# Designing a minibinder for a Cys-tRNA deacylase

A phenylalanine on a loop offers a broad aromatic surface at this site on Cys-tRNA(Pro)/Cys-tRNA(Cys) deacylase from Peptostreptococcaceae. Nearby lie a glycine-rich loop, a strand and a short helix. The binder is a helical protein of 90 residues. All structures and effects described here come from computation, not experiment.

Target sequence: MKTKKTNAMRILEEKNINYTAHEYDSKGFMSGTEVAGKVGFANERVFKTLVTQGEKEYYVFILPSDAELSLKKAAKLAGEKNIHMINPNDLKKVTGYIKGGCSPVGMRKEYKTFIHDSALNQETILVSGGALGCQVEIEPKTLIENFDIQAEDIIQ

Starting binder: DEEYSIEEFIEVFEYIRQMLRDEPDYLIELIKKDPEFEEKPIKFFLEELILGGGVIKLDEKQWKNLLRVISSNPKLQEIYGEILKEKKKQ

Predicted structure:
Amino acid sequence: MKTKKTNAMRILEEKNINYTAHEYDSKGFMSGTEVAGKVGFANERVFKTLVTQGEKEYYVFILPSDAELSLKKAAKLAGEKNIHMINPNDLKKVTGYIKGGCSPVGMRKEYKTFIHDSALNQETILVSGGALGCQVEIEPKTLIENFDIQAEDIIQ
Amino acid sequence: DEEYSIEEFIEVFEYIRQMLRDEPDYLIELIKKDPEFEEKPIKFFLEELILGGGVIKLDEKQWKNLLRVISSNPKLQEIYGEILKEKKKQ
Repeated sequence: MKTKKTNAMRILEEKNINYTAHEYDSKGFMSGTEVAGKVGFANERVFKTLVTQGEKEYYVFILPSDAELSLKKAAKLAGEKNIHMINPNDLKKVTGYIKGGCSPVGMRKEYKTFIHDSALNQETILVSGGALGCQVEIEPKTLIENFDIQAEDIIQ
Repeated sequence: DEEYSIEEFIEVFEYIRQMLRDEPDYLIELIKKDPEFEEKPIKFFLEELILGGGVIKLDEKQWKNLLRVISSNPKLQEIYGEILKEKKKQ
């Protein structure tokens, strides 16, 4: 099955950024470990994208799929007194992506974005391609530089 | 009208799991503000946690906080009770 070109993919191509799309059957369970197994990648290369809410802004965090975001570190990095996980019912409104397809590339607005610094230990990482059953493989330095992402320690 | 799948809610479950660890009171307030949240995201989360095949795992802190969240909301107590009855049939 071929995934149609997503907004994330279009933006990567507009910027002449090399990526590899990996498609898998999305009818099974889709934990980060399951995705890694389906695409043949080590778990530490699969990253998830989480959206948080500060007082007036949203902040995006990209971290290994088997790790947990530290809200304390997130708040400090964002310059917020407190930061909360977004109400997941607001994900589509805030990001433009459907459930199970939230990509750090091509959200509705440019939100301040952080990536866990372990990404820099990997030649490439996987992030959501913006559609269910789709991951994009990309060099982390390329992702960071082209989208003004900050590499920081963000996990618990 | 369409039945949703666990794959469509895996991201939502990650947010709920994180909230249970670090901000259970915030989750309680979210549910109060959005009654549909209890019927769709929370109910499905509980069903997969209790009846499912181990996709959702909670540590002791998250479980303690989950029970506190359930205790705070009579509708969630009802939903949880129904799920436990269903589990006994298995």

Each variant is built from, and compared with, the best design so far. Substitutions are always in the binder.

## V to S at position 12

What does serine do in place of this first-helix valine? It makes a better predicted binder and is carried forward. Both side chains touch target P88, and the smaller may fit more easily against its rigid ring. Binder F37 also gains contact with target N87, although binder E7 loses a hydrogen bond.

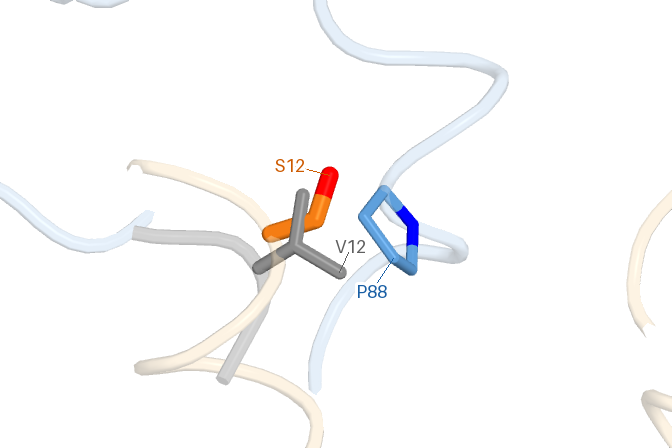
V to S at position 12 beside target P88, with the old side chain gray, the new one orange and the target blue. In every panel, a dashed line is a polar contact in that particular model; only those that persist from model to model count as bonds in the text.

## Q to I at position 18, E to K at 23, Y to W at 26

How do these substitutions fare together? The variant is a far poorer predicted binder, and its pose shifts. Isoleucine cannot reproduce Q18's hydrogen bond to the target's L69 backbone. K23 bonds to target N82, giving up the glutamate's bonds to H84 and the M85 backbone, while W26 still meets H84. The lost polar anchors are plausible causes, though no substitution is isolated.

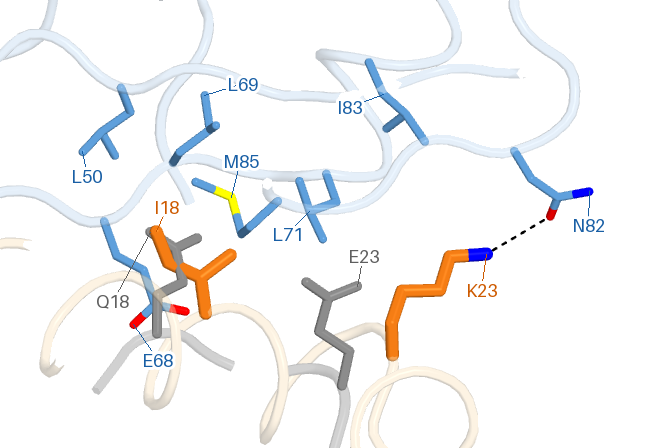
Q to I at position 18 and E to K at 23, near target E68, L69, L71 and M85.

## E to S at position 2, E to Y at 23, Y to F at 26

What follows from serine and these aromatic replacements? Predicted binding weakens sharply, and no reliable pose emerges. Previously, E23 hydrogen-bonded to target H84 and M85, and Y26 rested against H84. Disturbing that cluster may be responsible, but there are no dependable new contacts to check.

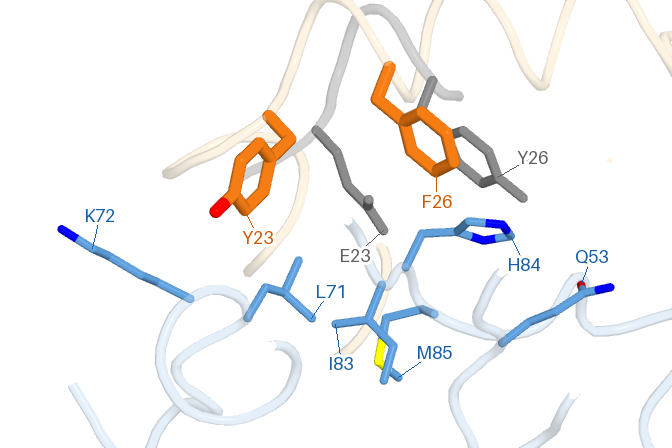
E to Y at position 23 and Y to F at 26, near target L71, H84 and M85.

## E to G at position 2

Does glycine near the binder's N-terminus matter? Predicted binding is essentially unchanged, and E2 stays. Neither residue makes lasting contact with the target, which suggests that the previous result arose at position 23 or 26.

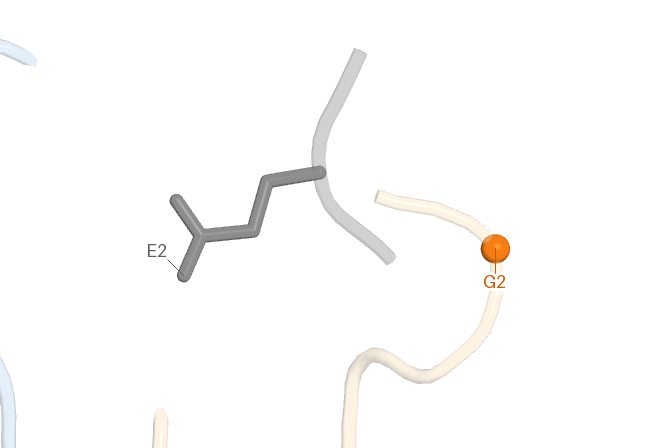
E to G at position 2, with the old binder laid onto the new pose and no target residue close enough to draw.

## E to D at position 11

What happens when this acid is shortened? The variant is an about equal predicted binder and is not adopted. Glutamate hydrogen-bonds to the backbone of target C102, whereas aspartate bonds to that of G101. Either carboxylate seems to suit the loop's exposed backbone amides.

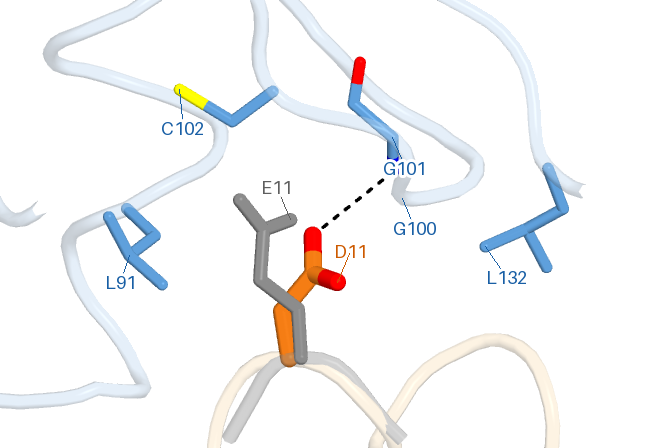
E to D at position 11, beside target G100, G101 and C102.

## D to S at position 22, E to F at 38, V to S at 55

What do a pair of serines and a phenylalanine bring? They are predicted to strengthen binding, and all are kept. F38, in the third helix, lies against target P88, which the glutamate did not engage. S55 retains contact with target F29 and adds a hydrogen bond to E34. These gains may outweigh the loss of D22's bond to target Q156, but the credit cannot be divided.

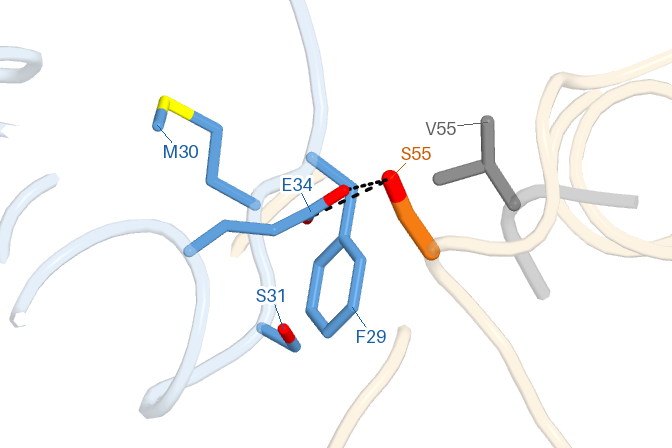
V to S at position 55, near target F29, M30, S31 and E34.

## R to K at position 21, Y to I at 26, F to M at 38

How does this combination compare? It is a much poorer predicted binder. K21 only grazes target E68, with which arginine formed a salt bridge. I26 still touches target H84, but M38 loses contact with P88. Aromatic rings often stack well with histidine and proline, so either ring may be missed.

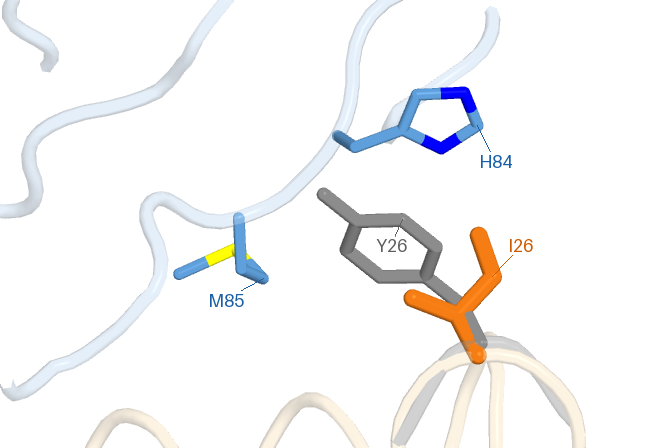
Y to I at position 26, beside target H84 and M85.

## R to K at position 21

What does the lysine do alone? Predicted binding holds level, so R21 remains. Here lysine preserves the salt bridge to target E68, suggesting that either positive side chain serves. The preceding loss therefore more likely involves position 26 or 38.

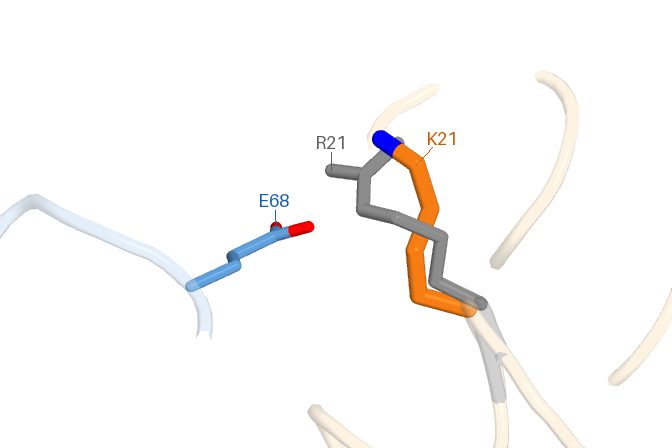
R to K at position 21, beside target E68.

## Y to H at position 15, R to K at 21, S to A at 55

What is the effect of these smaller side chains? The variant is a comparable predicted binder and is not carried forward. Like tyrosine, H15 nestles among target L50, M85, I86 and L91 and hydrogen-bonds to the V51 backbone, so a smaller polar ring appears adequate. K21 keeps its salt bridge. A55 touches target F29 without bonding to E34, suggesting that this bond is dispensable here.

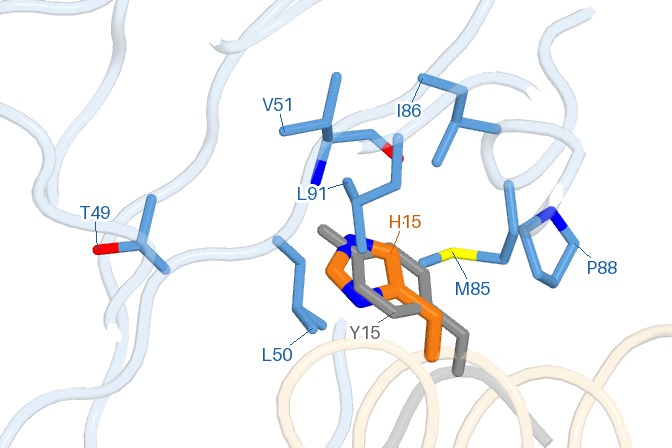
Y to H at position 15, among target L50, V51, M85, I86 and L91.

## E to Q at position 14, F to M at 37, F to P at 38

What comes of replacing an acid and neighboring phenylalanines? Binding is predicted to weaken greatly, and the pose moves. Neutral Q14 cannot keep the glutamate's salt bridge to target K48. M37 and the proline at 38 both lose contact with target P88, and proline may also distort the binder's third helix. Any of these could contribute.

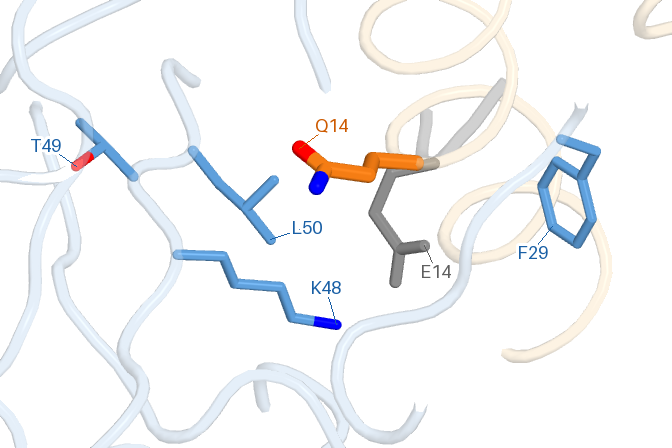
E to Q at position 14, near target F29, K48, T49 and L50.

## S to R at position 12

How does arginine compare with serine here? It gives a far poorer predicted binder. Serine sits against target P88, whereas arginine finds no steady partner. The pose shifts, and binder E11 loses its bond to the target's G101 backbone. Together with the valine result, this suggests a tight space that favors a small residue.

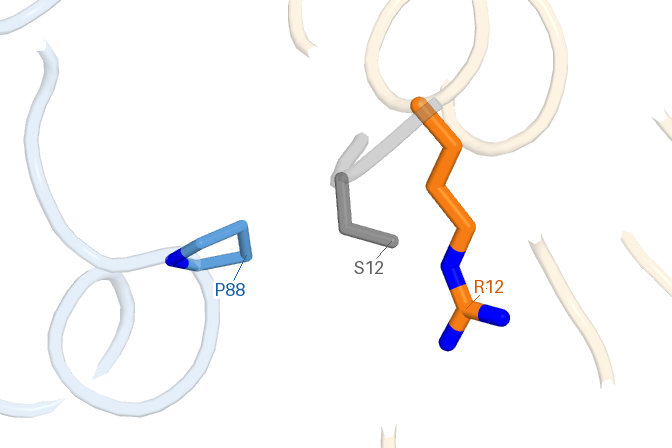
S to R at position 12, beside target P88.

## E to N at position 8, Y to D at 15, Y to E at 26

What happens with asparagine and acids in place of tyrosines? Predicted binding falls steeply, with no trustworthy pose. E8 had only brushed the target, but Y15 occupied the hydrophobic pocket around target L50 and M85, and Y26 met H84. Burying aspartate in that pocket would probably be costly, though the accompanying substitutions prevent a firm assignment.

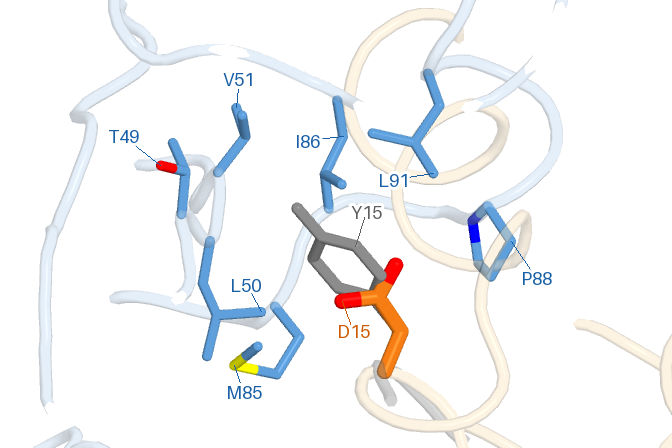
Y to D at position 15, with the variant laid onto the earlier pose near target L50, V51, M85 and L91.

## E to M at position 8, F to D at 13, Y to Q at 15

How does the first helix respond to these substitutions? The result is a much poorer predicted binder that cannot be placed with confidence. Position 8 had little contact to lose, but D13 removes a ring that lay against target F29. Glutamine at 15 can hydrogen-bond, yet lacks the ring shared by tyrosine and histidine. Lost aromatic packing is a reasonable, unproven explanation.

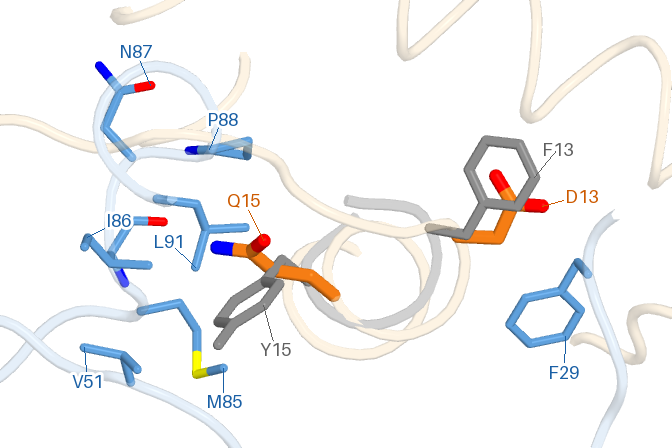
Y to Q at position 15 and F to D at 13, with the variant laid onto the earlier pose near target F29, V51 and M85.

## E to D at position 11, R to K at 21, P to L at 41

What if leucine joins the aspartate and lysine tried earlier? This variant is a better predicted binder, and all its substitutions are kept. D11 holds the target's G101 and C102 backbone, and K21 pairs with E68, as their predecessors did. L41 reaches target P88, which the binder's proline did not, and may steady the third helix. Since the other substitutions were each neutral alone, leucine is the likeliest contributor, although it is not tested separately.

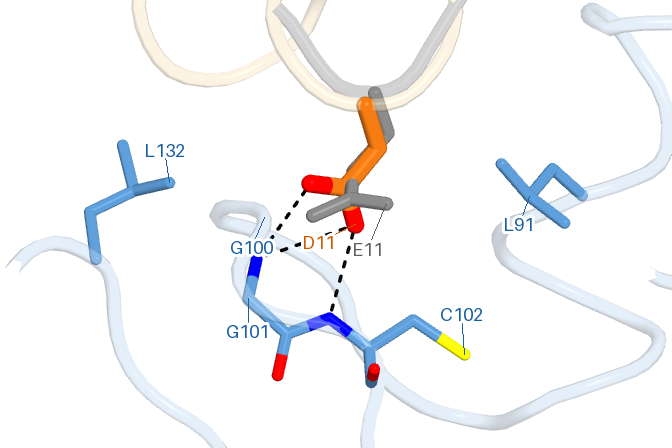
E to D at position 11, near target L91, G100, G101, C102 and L132.

## D to F at position 11, K to N at 21, E to W at 23

What results from exchanging these charged residues for neutral ones? They are predicted to weaken binding markedly. F11 touches target K99 and G101 but loses the backbone hydrogen bonds. N21 forfeits the salt bridge to target E68, and W23 contacts H84 and M85 without bonding to them. Added bulk apparently does not compensate for the polar interactions lost.

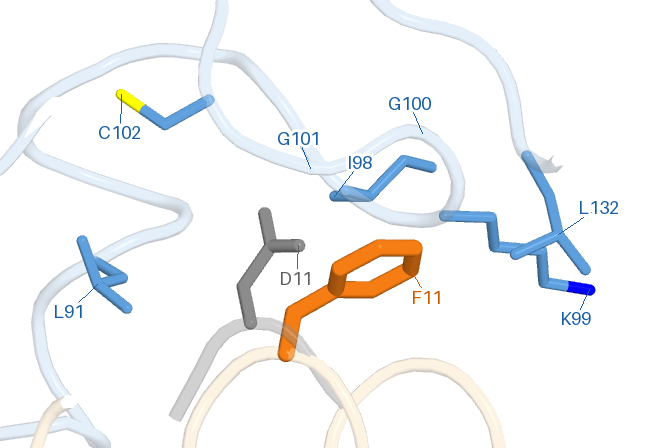
D to F at position 11, beside target K99, G100, G101 and C102.

## F to I at position 13, Y to I at 26, S to D at 55

How do isoleucines and an aspartate fare? They make a far poorer predicted binder. I13 and I26 still meet target F29 and H84, respectively, but without aromatic faces. D55 loses serine's hydrogen bonds to the target's F29 backbone and E34. Because alanine was tolerated here, repulsion from E34 is a likelier problem than the missing bonds alone, and the lost rings may also matter.

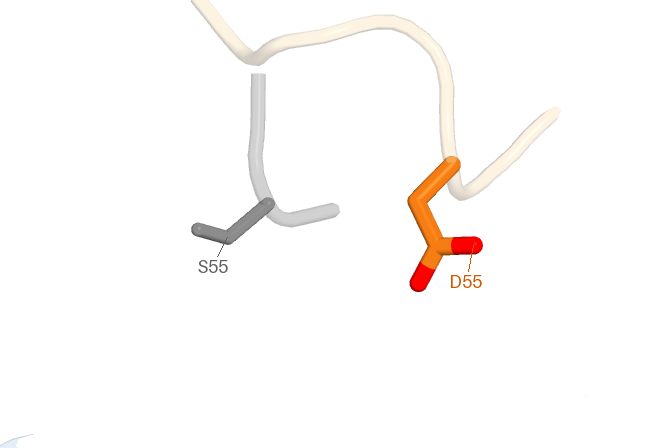
S to D at position 55, with the old binder laid onto the new pose and no target residue close enough to draw.

## What this target wants from a binder

The best design overall carries D11, S12, K21, S22, F38, L41 and S55. It is a far better predicted binder than the starting design, with a confidently modelled interface.

Final binder: DEEYSIEEFIDSFEYIRQMLKSEPDYLIELIKKDPEFFEKLIKFFLEELILGGGSIKLDEKQWKNLLRVISSNPKLQEIYGEILKEKKKQ

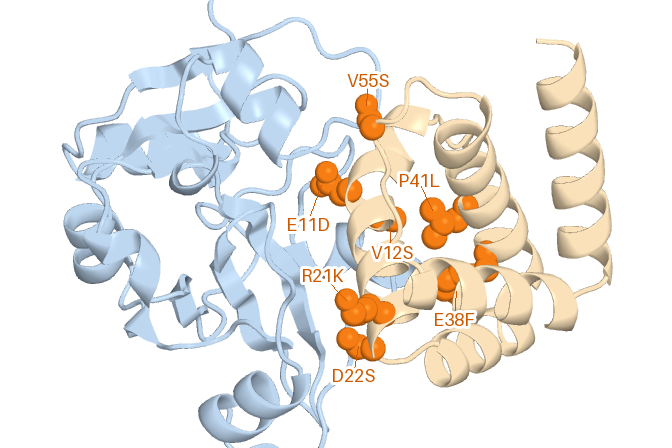
The final complex, with the target pale blue, the binder pale orange and side chains that differ from the start as orange spheres.

The predictions favor a first helix that combines rings with well-placed polar groups. Position 15 suits tyrosine or histidine, filling the pocket around target L50 and M85 while bonding to the V51 backbone. Position 11 suits either acid against the target's glycine-rich loop, and position 21 either lysine or arginine opposite target E68. Binder E14 and R17 supply further salt bridges to target K48 and E68.

Around target P88, the predictions favor a small residue at binder position 12 and hydrophobic side chains at 37, 38 and 41. Near target F29, they favor phenylalanine at 13 and a small, uncharged residue at 55. Binder Q18, E23 and Y26 seem worth preserving for their contacts with target L69, H84 and M85, although none is changed alone.

The clearest thing to avoid is arginine at position 12. Combined substitutions also argue against acids at 13, 15 or 55, proline at 38, and trading hydrogen-bonding side chains for hydrophobic bulk.